Mutating a minibinder against a Bacteroidota endoribonuclease

Target, an endoribonuclease from Bacteroidota (possibly a single domain of it): MVVKKYILKTISALDGHYNAASVGDAVYYSKLAIIELCGWIESSMDDIVQHFADRKLKTASYQRIFRKEIKGKNYGFEYETNFRKMMHQTIGLHNMESIEVKLDRSGQIAILLAELNALKLLRNDAAHTHIDATKTYQAPSVTKAQLLRIYPILKEIDREVKAIR

Starting binder: GRLARIRAQLALLRALLRRAERREEKADENPGKSDDRRALLEEYRKILEFLLKKLAAEAAREERREQ

Here is the predicted structure of the unmutated complex.
Amino acid sequence: MVVKKYILKTISALDGHYNAASVGDAVYYSKLAIIELCGWIESSMDDIVQHFADRKLKTASYQRIFRKEIKGKNYGFEYETNFRKMMHQTIGLHNMESIEVKLDRSGQIAILLAELNALKLLRNDAAHTHIDATKTYQAPSVTKAQLLRIYPILKEIDREVKAIR
Amino acid sequence: GRLARIRAQLALLRALLRRAERREEKADENPGKSDDRRALLEEYRKILEFLLKKLAAEAAREERREQ
């Protein structure tokens, strides 16, 4: 199940520390929030497909194949090369097409793509910048707003996947 | 007060460090994983260790001041 409680608490706490920190230290709380959100997105995407696999795959051998060859080979949160590919491999092209058509009508796919692309750039920048107070990053409150835009979309996808016969 | 706030900060950062260590263990179990993921986890851990060290020193100073 896609849930936001722990990540919402974590980012809110990091925002509190950000606001209380010196200017030089505040940047670290911003980086931590970005990295935590990205990790939550990856875990949520994995959970969506794992819930389907748990329901549909009956043998330990096929569960192991799923974990190693599908989940284990689709790490990251980029829509096309990670999530969509993993979904194609898990629920099939027909079921994914149906979900995407529905979400595209409501504009949710466009929002998801924009937010994931923005977070990919931020995460890559955060991963390759030395621990250094001279670079600025978005406040954790901005990261929290991104969470609140992404969460309902991932939750809807989770719901649609759970409805697949 | 101030000491309670610092202790709450330490508790959060320690919880995040344990999560980062678990992520690194899982990454090591799958050596074909992206180098970018390892770099991200290493940077995350370095930030946490830096902040923990700094806040632990501040807590120790605050404990002495309140005694």

Every structure and binding effect described here was predicted by computation, and none was measured.

1. The first mutant had arginine in place of the binder's Asn30, a loop residue with no stable target contact. Predicted binding was essentially unchanged, so the starting design remained the reference, the best design so far and the basis of the next mutant. Arg30 formed a salt bridge with target Asp46 but lay near target Lys71, so attraction and repulsion may have cancelled.

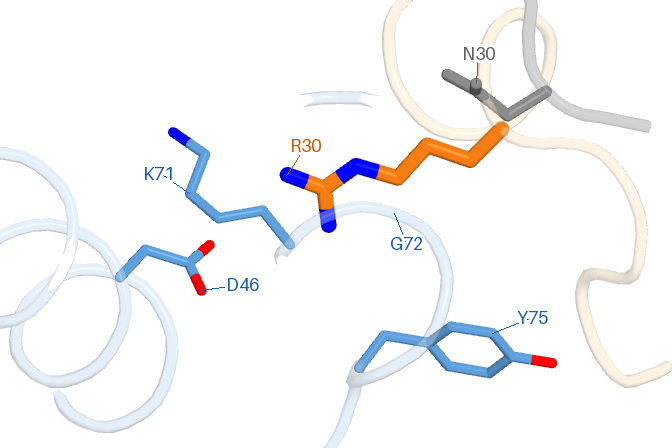
Arginine (orange) in place of binder Asn30 (gray), with target Asp46, Lys71, Gly72 and Tyr75 in blue. Only one of the repeated predictions is pictured each time, with dashes for its possible hydrogen bonds; the text goes by what most predictions agree on, which may be fewer bonds.

2. This mutant put alanine in place of Leu12, leucine in place of Arg37, phenylalanine in place of Leu40 and lysine in place of Leu51. In the first helix, Leu12 had touched target Ala13 and Leu14. In the second, Arg37 had paired with target Glu42, Leu40 had met target Ile35, Arg123 and Ala127, and Leu51 target Tyr28 and Tyr29. Predicted affinity decreased sharply, and the binder could not be placed reliably. Disturbing a salt bridge and several hydrophobic contacts together was probably too much.

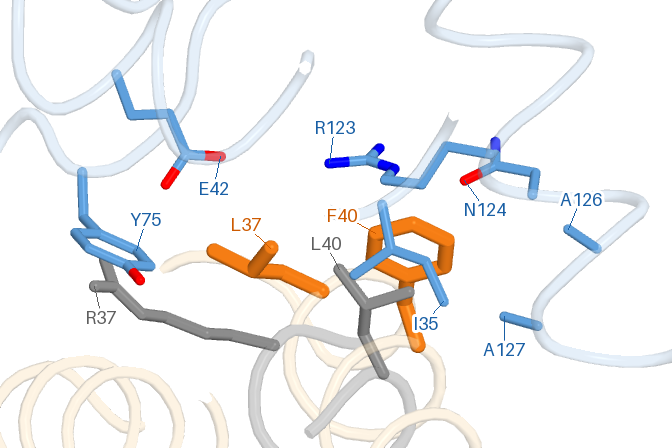
Phenylalanine in place of Leu40 and leucine in place of Arg37, with target Ile35, Glu42 and Arg123.

3. Asparagine went in place of Leu13, a first-helix residue that only grazed target Tyr29 and Leu32. The mutant was inferior by the score. Asn13 brushed target His17 and Tyr29, while binder Leu12 lost target Leu14 and binder Ile47 gained target Ile131. A polar group here may have unsettled the neighboring hydrophobic packing.

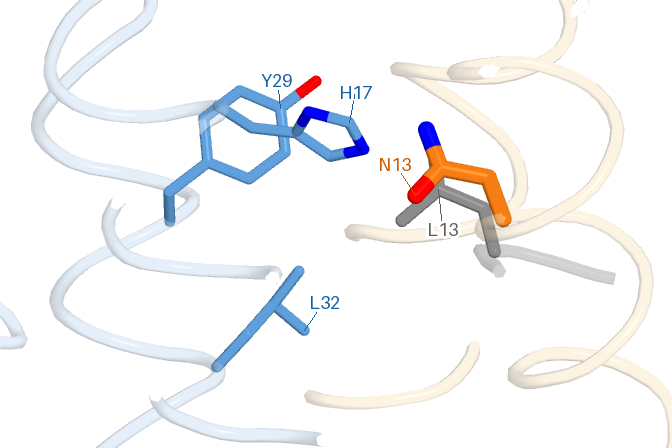
Asparagine in place of Leu13, with target His17, Tyr29 and Leu32.

4. The loop received aspartate in place of Ser34, which had rested against target Tyr75 and made a backbone hydrogen bond to it. Predicted binding stayed about level, and the reference was kept. Asp34 hardly reached that tyrosine, but a new hydrogen bond from binder Asp36 to target His128 may have compensated.

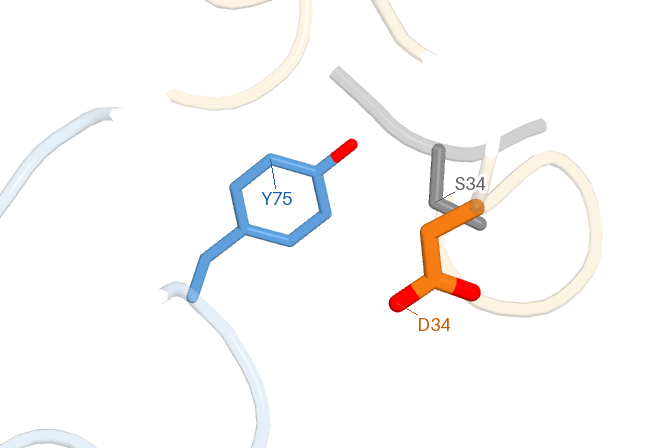
Aspartate in place of Ser34, with target Tyr75.

5. Glutamate in place of Gln9 was combined with aspartate in place of Glu43, tryptophan in place of Phe50 and methionine in place of Leu55. Gln9 had hydrogen-bonded to target His17, Glu43 had paired with target Lys31, Phe50 had met target Tyr28 and Ile131, and Leu55 had skimmed target Tyr29. A large predicted loss followed. With no dependable model of the complex, it could not be traced to any one mutation.

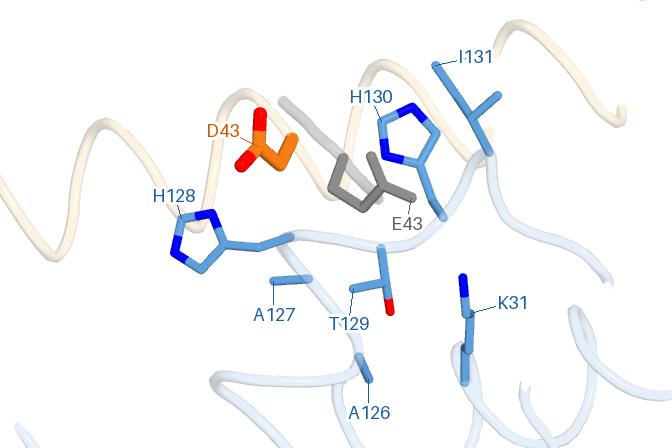
Aspartate in place of Glu43, with target Lys31, Ala127 and their neighbors.

6. The mutations were asparagine in place of Arg23, leucine in place of both Lys33 and Tyr44, and methionine in place of Ile47. Arg23 had formed a salt bridge with target Glu36, and Lys33 had leaned on target Tyr75. Tyr44 had covered target Leu32 and Ile35 and hydrogen-bonded to Glu36, while Ile47 had met target Tyr28, Lys31 and Leu32. Predicted binding was greatly reduced, and no clear binding mode emerged. Polar links and central packing may have suffered together.

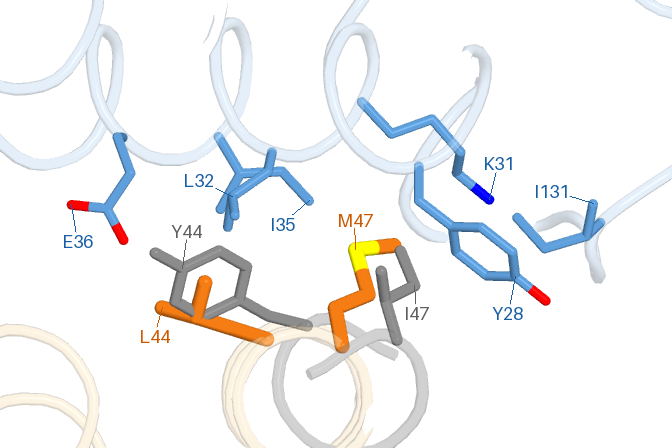
Methionine in place of Ile47 and leucine in place of Tyr44, with target Tyr28, Leu32, Ile35 and Glu36.

7. Tryptophan in place of Phe50 was tested alone, where the second helix had contacted target Tyr28 and Ile131. Predicted affinity decreased. Trp50 kept only Tyr28, and binder Leu40, Ile47 and Leu51 lost target Ile35, Lys31 and Tyr29, respectively. The larger ring plausibly shifted the helix, loosening contacts several turns away.

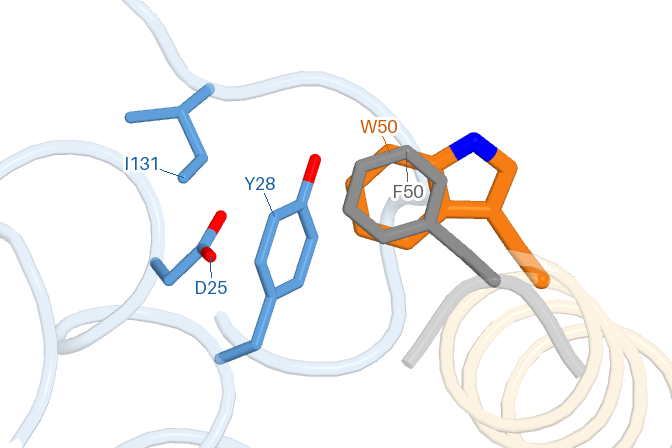
Tryptophan in place of Phe50, with target Asp25, Tyr28 and Ile131.

8. This mutant carried tryptophan in place of Leu16, valine in place of both Lys33 and Tyr44, and leucine in place of Phe50. Leu16 had lain against target Glu36, Lys33 against target Tyr75, Tyr44 against target Leu32, Ile35 and Glu36, and Phe50 against target Tyr28 and Ile131. By the score, it was inferior. Trp16 reached target Thr10, Ala13, Leu14 and His17, apparently displacing binder Leu12. Val33 had no lasting contact, Val44 lost target Glu36 and Leu50 lost target Ile131, so the cost may have been shared.

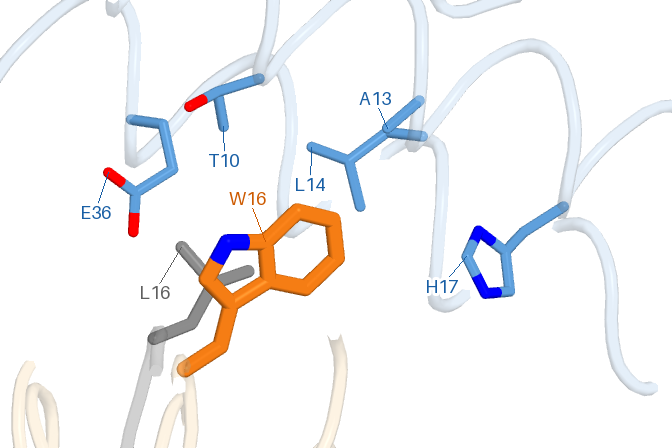
Tryptophan in place of Leu16, with target Thr10, Ala13, Leu14 and His17.

9. Phenylalanine went in place of Arg5, arginine in place of both Asn30 and Lys46, and glutamate in place of Tyr44. Arg5 and Lys46 had grazed target Ala20 and Ile131, respectively, Asn30 had lacked a partner, and Tyr44 had engaged target Leu32, Ile35 and Glu36. Predicted binding was improved, and this mutant became the reference. Phe5 settled against target His17 and Ala20, and Arg30 paired with target Asp46 and touched Gly72. Glu44 retained target Ile35 but sat near the like-charged Glu36, while Arg46 made no stable contact. Binder Leu16 and Arg23 gained target Leu14 and Gly39, respectively. The added packing may have outweighed the repulsion, but no single mutation could be credited, and Arg30 alone had been neutral.

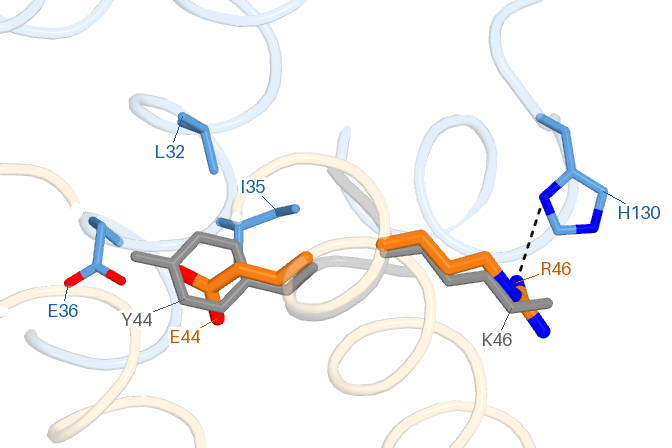
Glutamate in place of Tyr44 and arginine in place of Lys46, with target Leu32, Ile35, Glu36 and His130.

10. The new reference received lysine in place of Gln9, glutamate in place of both Arg23 and Arg37, and isoleucine in place of Leu51. Gln9 had touched target His17, the arginines had paired with target Glu36 and Glu42, and Leu51 had met target Tyr28 and Tyr29. The predicted loss was large, leaving the binder's position uncertain. The charge reversals probably turned attraction into repulsion, though neither was tested alone.

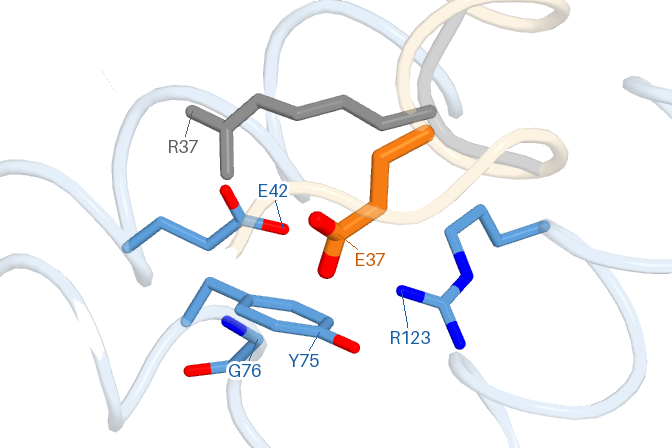
Glutamate in place of Arg37, with target Glu42, Tyr75 and Arg123.

11. The second helix took lysine in place of both Glu43 and Glu44, methionine in place of Leu51 and alanine in place of Leu55. Glu43 had paired with target Lys31, Glu44 had touched target Ile35, Leu51 had met target Tyr28 and Tyr29, and Leu55 had brushed the latter. This mutant was far inferior by the score and gave no trustworthy complex. Repulsion between Lys43 and target Lys31 was one possible cause.

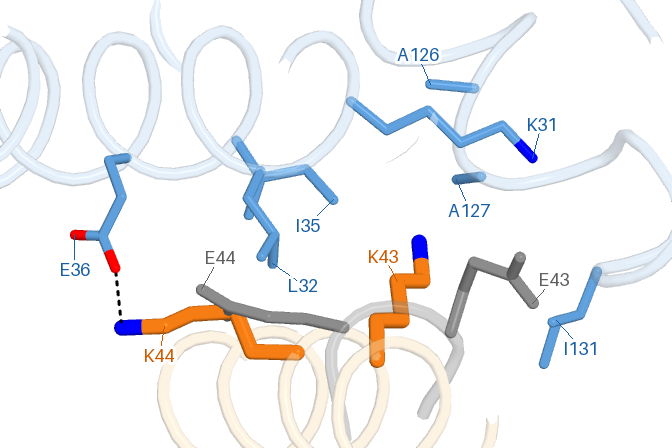
Lysine in place of Glu43 and Glu44, with target Lys31, Ile35 and Glu36.

12. Tyrosine was introduced in place of Gln9, which had rested on target His17 from the first helix. Predicted affinity decreased steeply. Tyr9 contacted target Ala13 and His17, but binder Phe5 lost His17 and Ala20, and binder Leu12 lost target Leu14. The bulky ring seemed to crowd out its neighbors, a cost that new contacts from binder Leu16 to target Thr10 and binder Arg37 to target Tyr75 did not repay.

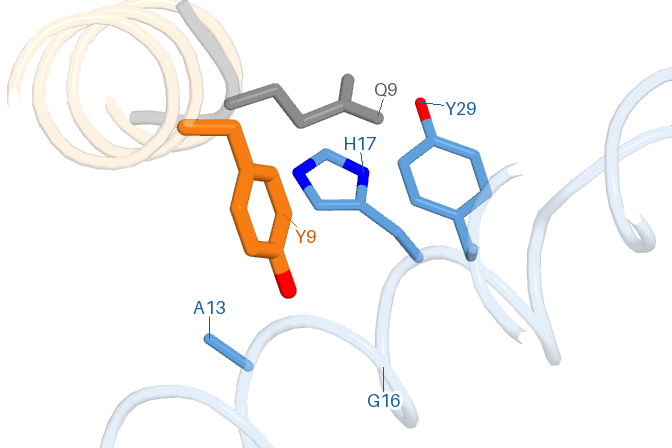
Tyrosine in place of Gln9, with target Ala13, His17 and Tyr29.

13. The first helix received aspartate in place of Arg19, which had touched target Tyr6 and formed a salt bridge with target Glu36. Predicted binding was reduced. Asp19 found no steady partner, and binder Leu16 and Arg23 lost target Leu14 and Gly39. A short acidic side chain was probably a poor substitute for a long basic one facing a glutamate.

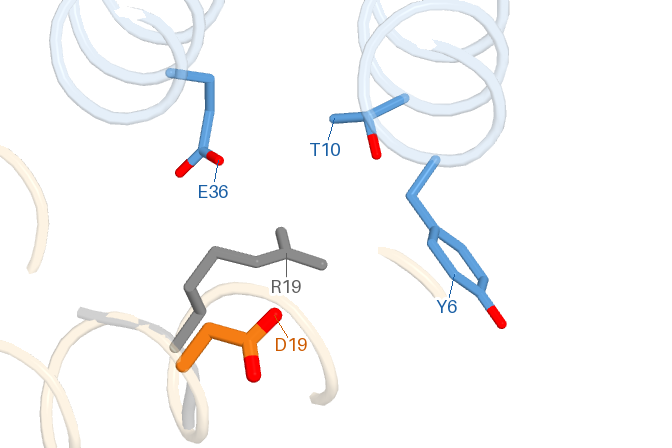
Aspartate in place of Arg19, with target Tyr6, Thr10 and Glu36.

14. Tyrosine in place of Arg23 came with glutamate in place of Asp36, arginine in place of Glu43 and glutamine in place of Arg46. Arg23 and Glu43 had paired with target Glu36 and Lys31, Asp36 had hydrogen-bonded to target His128, and Arg46 had no regular contact. The result was a heavy predicted loss, without a reliable bound structure. Removing the residues behind both salt bridges likely contributed.

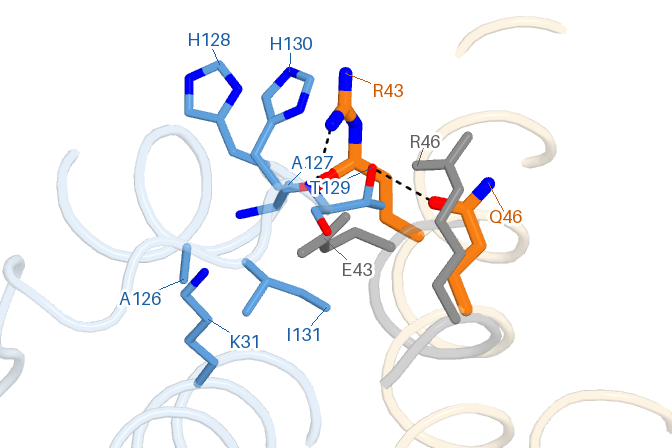
Arginine in place of Glu43 and glutamine in place of Arg46, with target Lys31, His130 and Ile131.

15. This mutant had histidine in place of Arg19, phenylalanine in place of both Arg37 and Leu48, and methionine in place of Glu43. Arg19, Arg37 and Glu43 had formed salt bridges with target Glu36, Glu42 and Lys31, and Leu48 had touched target Leu32. Predicted affinity decreased greatly, and the binder's placement was unresolved. Largely uncharged side chains presumably could not replace those charge pairs.

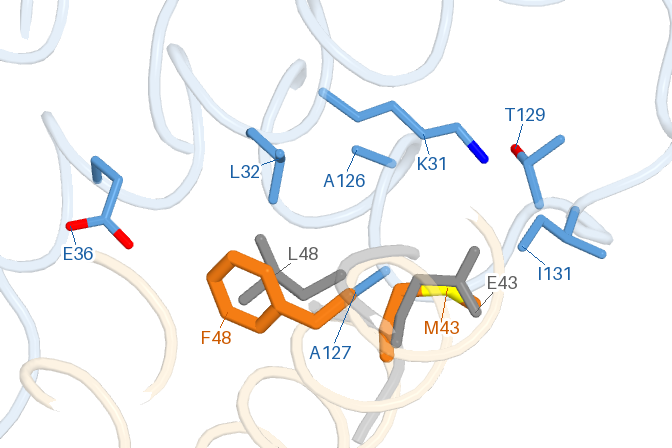
Methionine in place of Glu43 and phenylalanine in place of Leu48, with target Lys31 and Leu32.

16. Alanine went in place of Leu40, a second-helix residue lying against target Ile35, Arg123, Ala126 and Ala127. Predicted affinity increased, making this mutant the reference. Ala40 kept Ile35 and Arg123, binder Asp36 gained packing and a hydrogen bond with target Asn124, and binder Arg30 reached target Tyr75. The smaller side chain may have let this end of the helix sit closer.

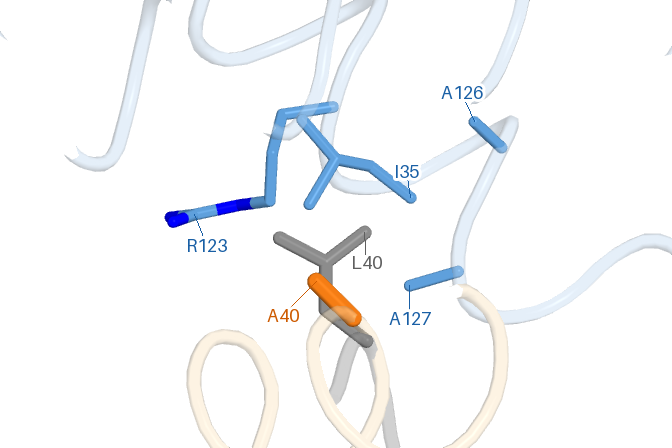
Alanine in place of Leu40, with target Ile35, Arg123, Ala126 and Ala127.

17. The mutations were aspartate in place of Glu44, lysine in place of Arg46, valine in place of Leu51 and alanine in place of Leu55. Glu44 had contacted target Leu32, Ile35 and Glu36, and Leu51 target Tyr28 and Tyr29, while Arg46 and Leu55 had skimmed target His130 and Tyr29. The mutant proved inferior by the score. Asp44 kept target Ile35 and paired with Arg123, Val51 held both tyrosines, and Lys46 and Ala55 had no stable contacts. Binder Arg19 gained a hydrogen bond to target Thr10, but binder Asp36 and Arg23 lost target Asn124 and Gly39. Lost packing perhaps outweighed the new polar links.

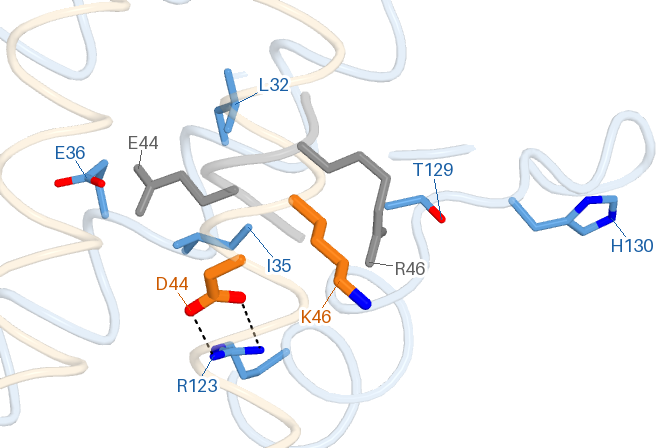
Aspartate in place of Glu44 and lysine in place of Arg46, with target Ile35, Arg123 and His130.

18. Glutamate went in place of both Gln9 and Pro31, lysine in place of Leu12 and arginine in place of Lys54. Gln9 had engaged target His17 and Tyr29, Pro31 had grazed target Gly72, Leu12 had met target Ala13 and Leu14, and Lys54 had paired with target Asp25. Predicted binding was severely reduced. Glu9 hydrogen-bonded to target His17, Glu31 linked to target Gly72 and Lys73, and Arg54 kept the salt bridge. However, Lys12 made no lasting contact, and binder Leu16, Arg19 and Glu43 lost their links to target Leu14, Glu36 and Ala127. A charge at the hydrophobic position 12 may have loosened the first helix.

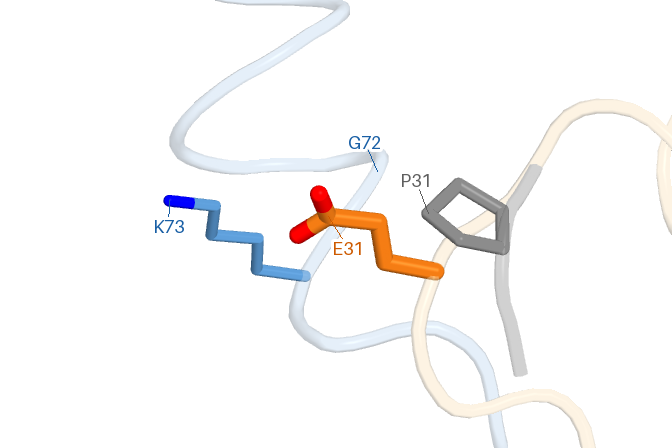
Glutamate in place of Pro31, with target Gly72 and Lys73.

19. Proline was put in place of Ile47, which had nestled among target Tyr28, Lys31 and Leu32. A large predicted loss resulted, and the complex could not be modelled with confidence. Proline lacks the backbone hydrogen that helical bonding needs, so it probably distorted the second helix as well as removing hydrophobic contact.

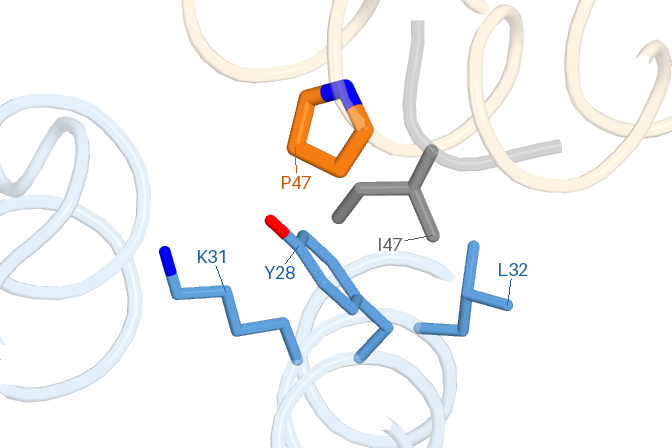
Proline in place of Ile47, with target Tyr28, Lys31 and Leu32.

The best design was mutant 16, far superior to the start by the score and with a confidently predicted interface. It carried phenylalanine in place of Arg5, arginine in place of Asn30 and Lys46, alanine in place of Leu40 and glutamate in place of Tyr44.

Final binder: GRLAFIRAQLALLRALLRRAERREEKADERPGKSDDRRAALEEERRILEFLLKKLAAEAAREERREQ

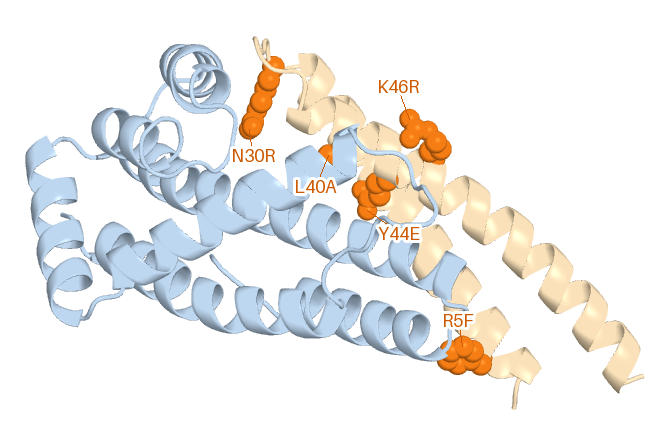
The final complex, with the target pale blue, the binder pale orange and side chains that differ from the start as orange spheres.

The predictions favored a binder with closely fitted hydrophobic contacts flanked by complementary charges. Binder Leu12 and Leu16 covered the patch around target Leu14, while binder Ile47, Leu48, Phe50 and Leu51 covered target Tyr28, Tyr29 and Leu32. The favored charges were arginines at 19 and 23 for target Glu36, arginine at 37 for target Glu42, glutamate at 43 for target Lys31 and a basic residue at 54 for target Asp25. Of those charged positions, only 19 was tested alone.

They also favored a small side chain at 40, with binder Asp36 reaching target Asn124 and His128, and glutamine at 9 beside target His17. Binder Phe5, Arg30, Glu44 and Arg46 were supported as a group. The changes to avoid, by these predictions, were larger rings at 9 and 50, asparagine at 13, proline at 47 and, probably, a charge at 12 or the removal or reversal of the paired charges.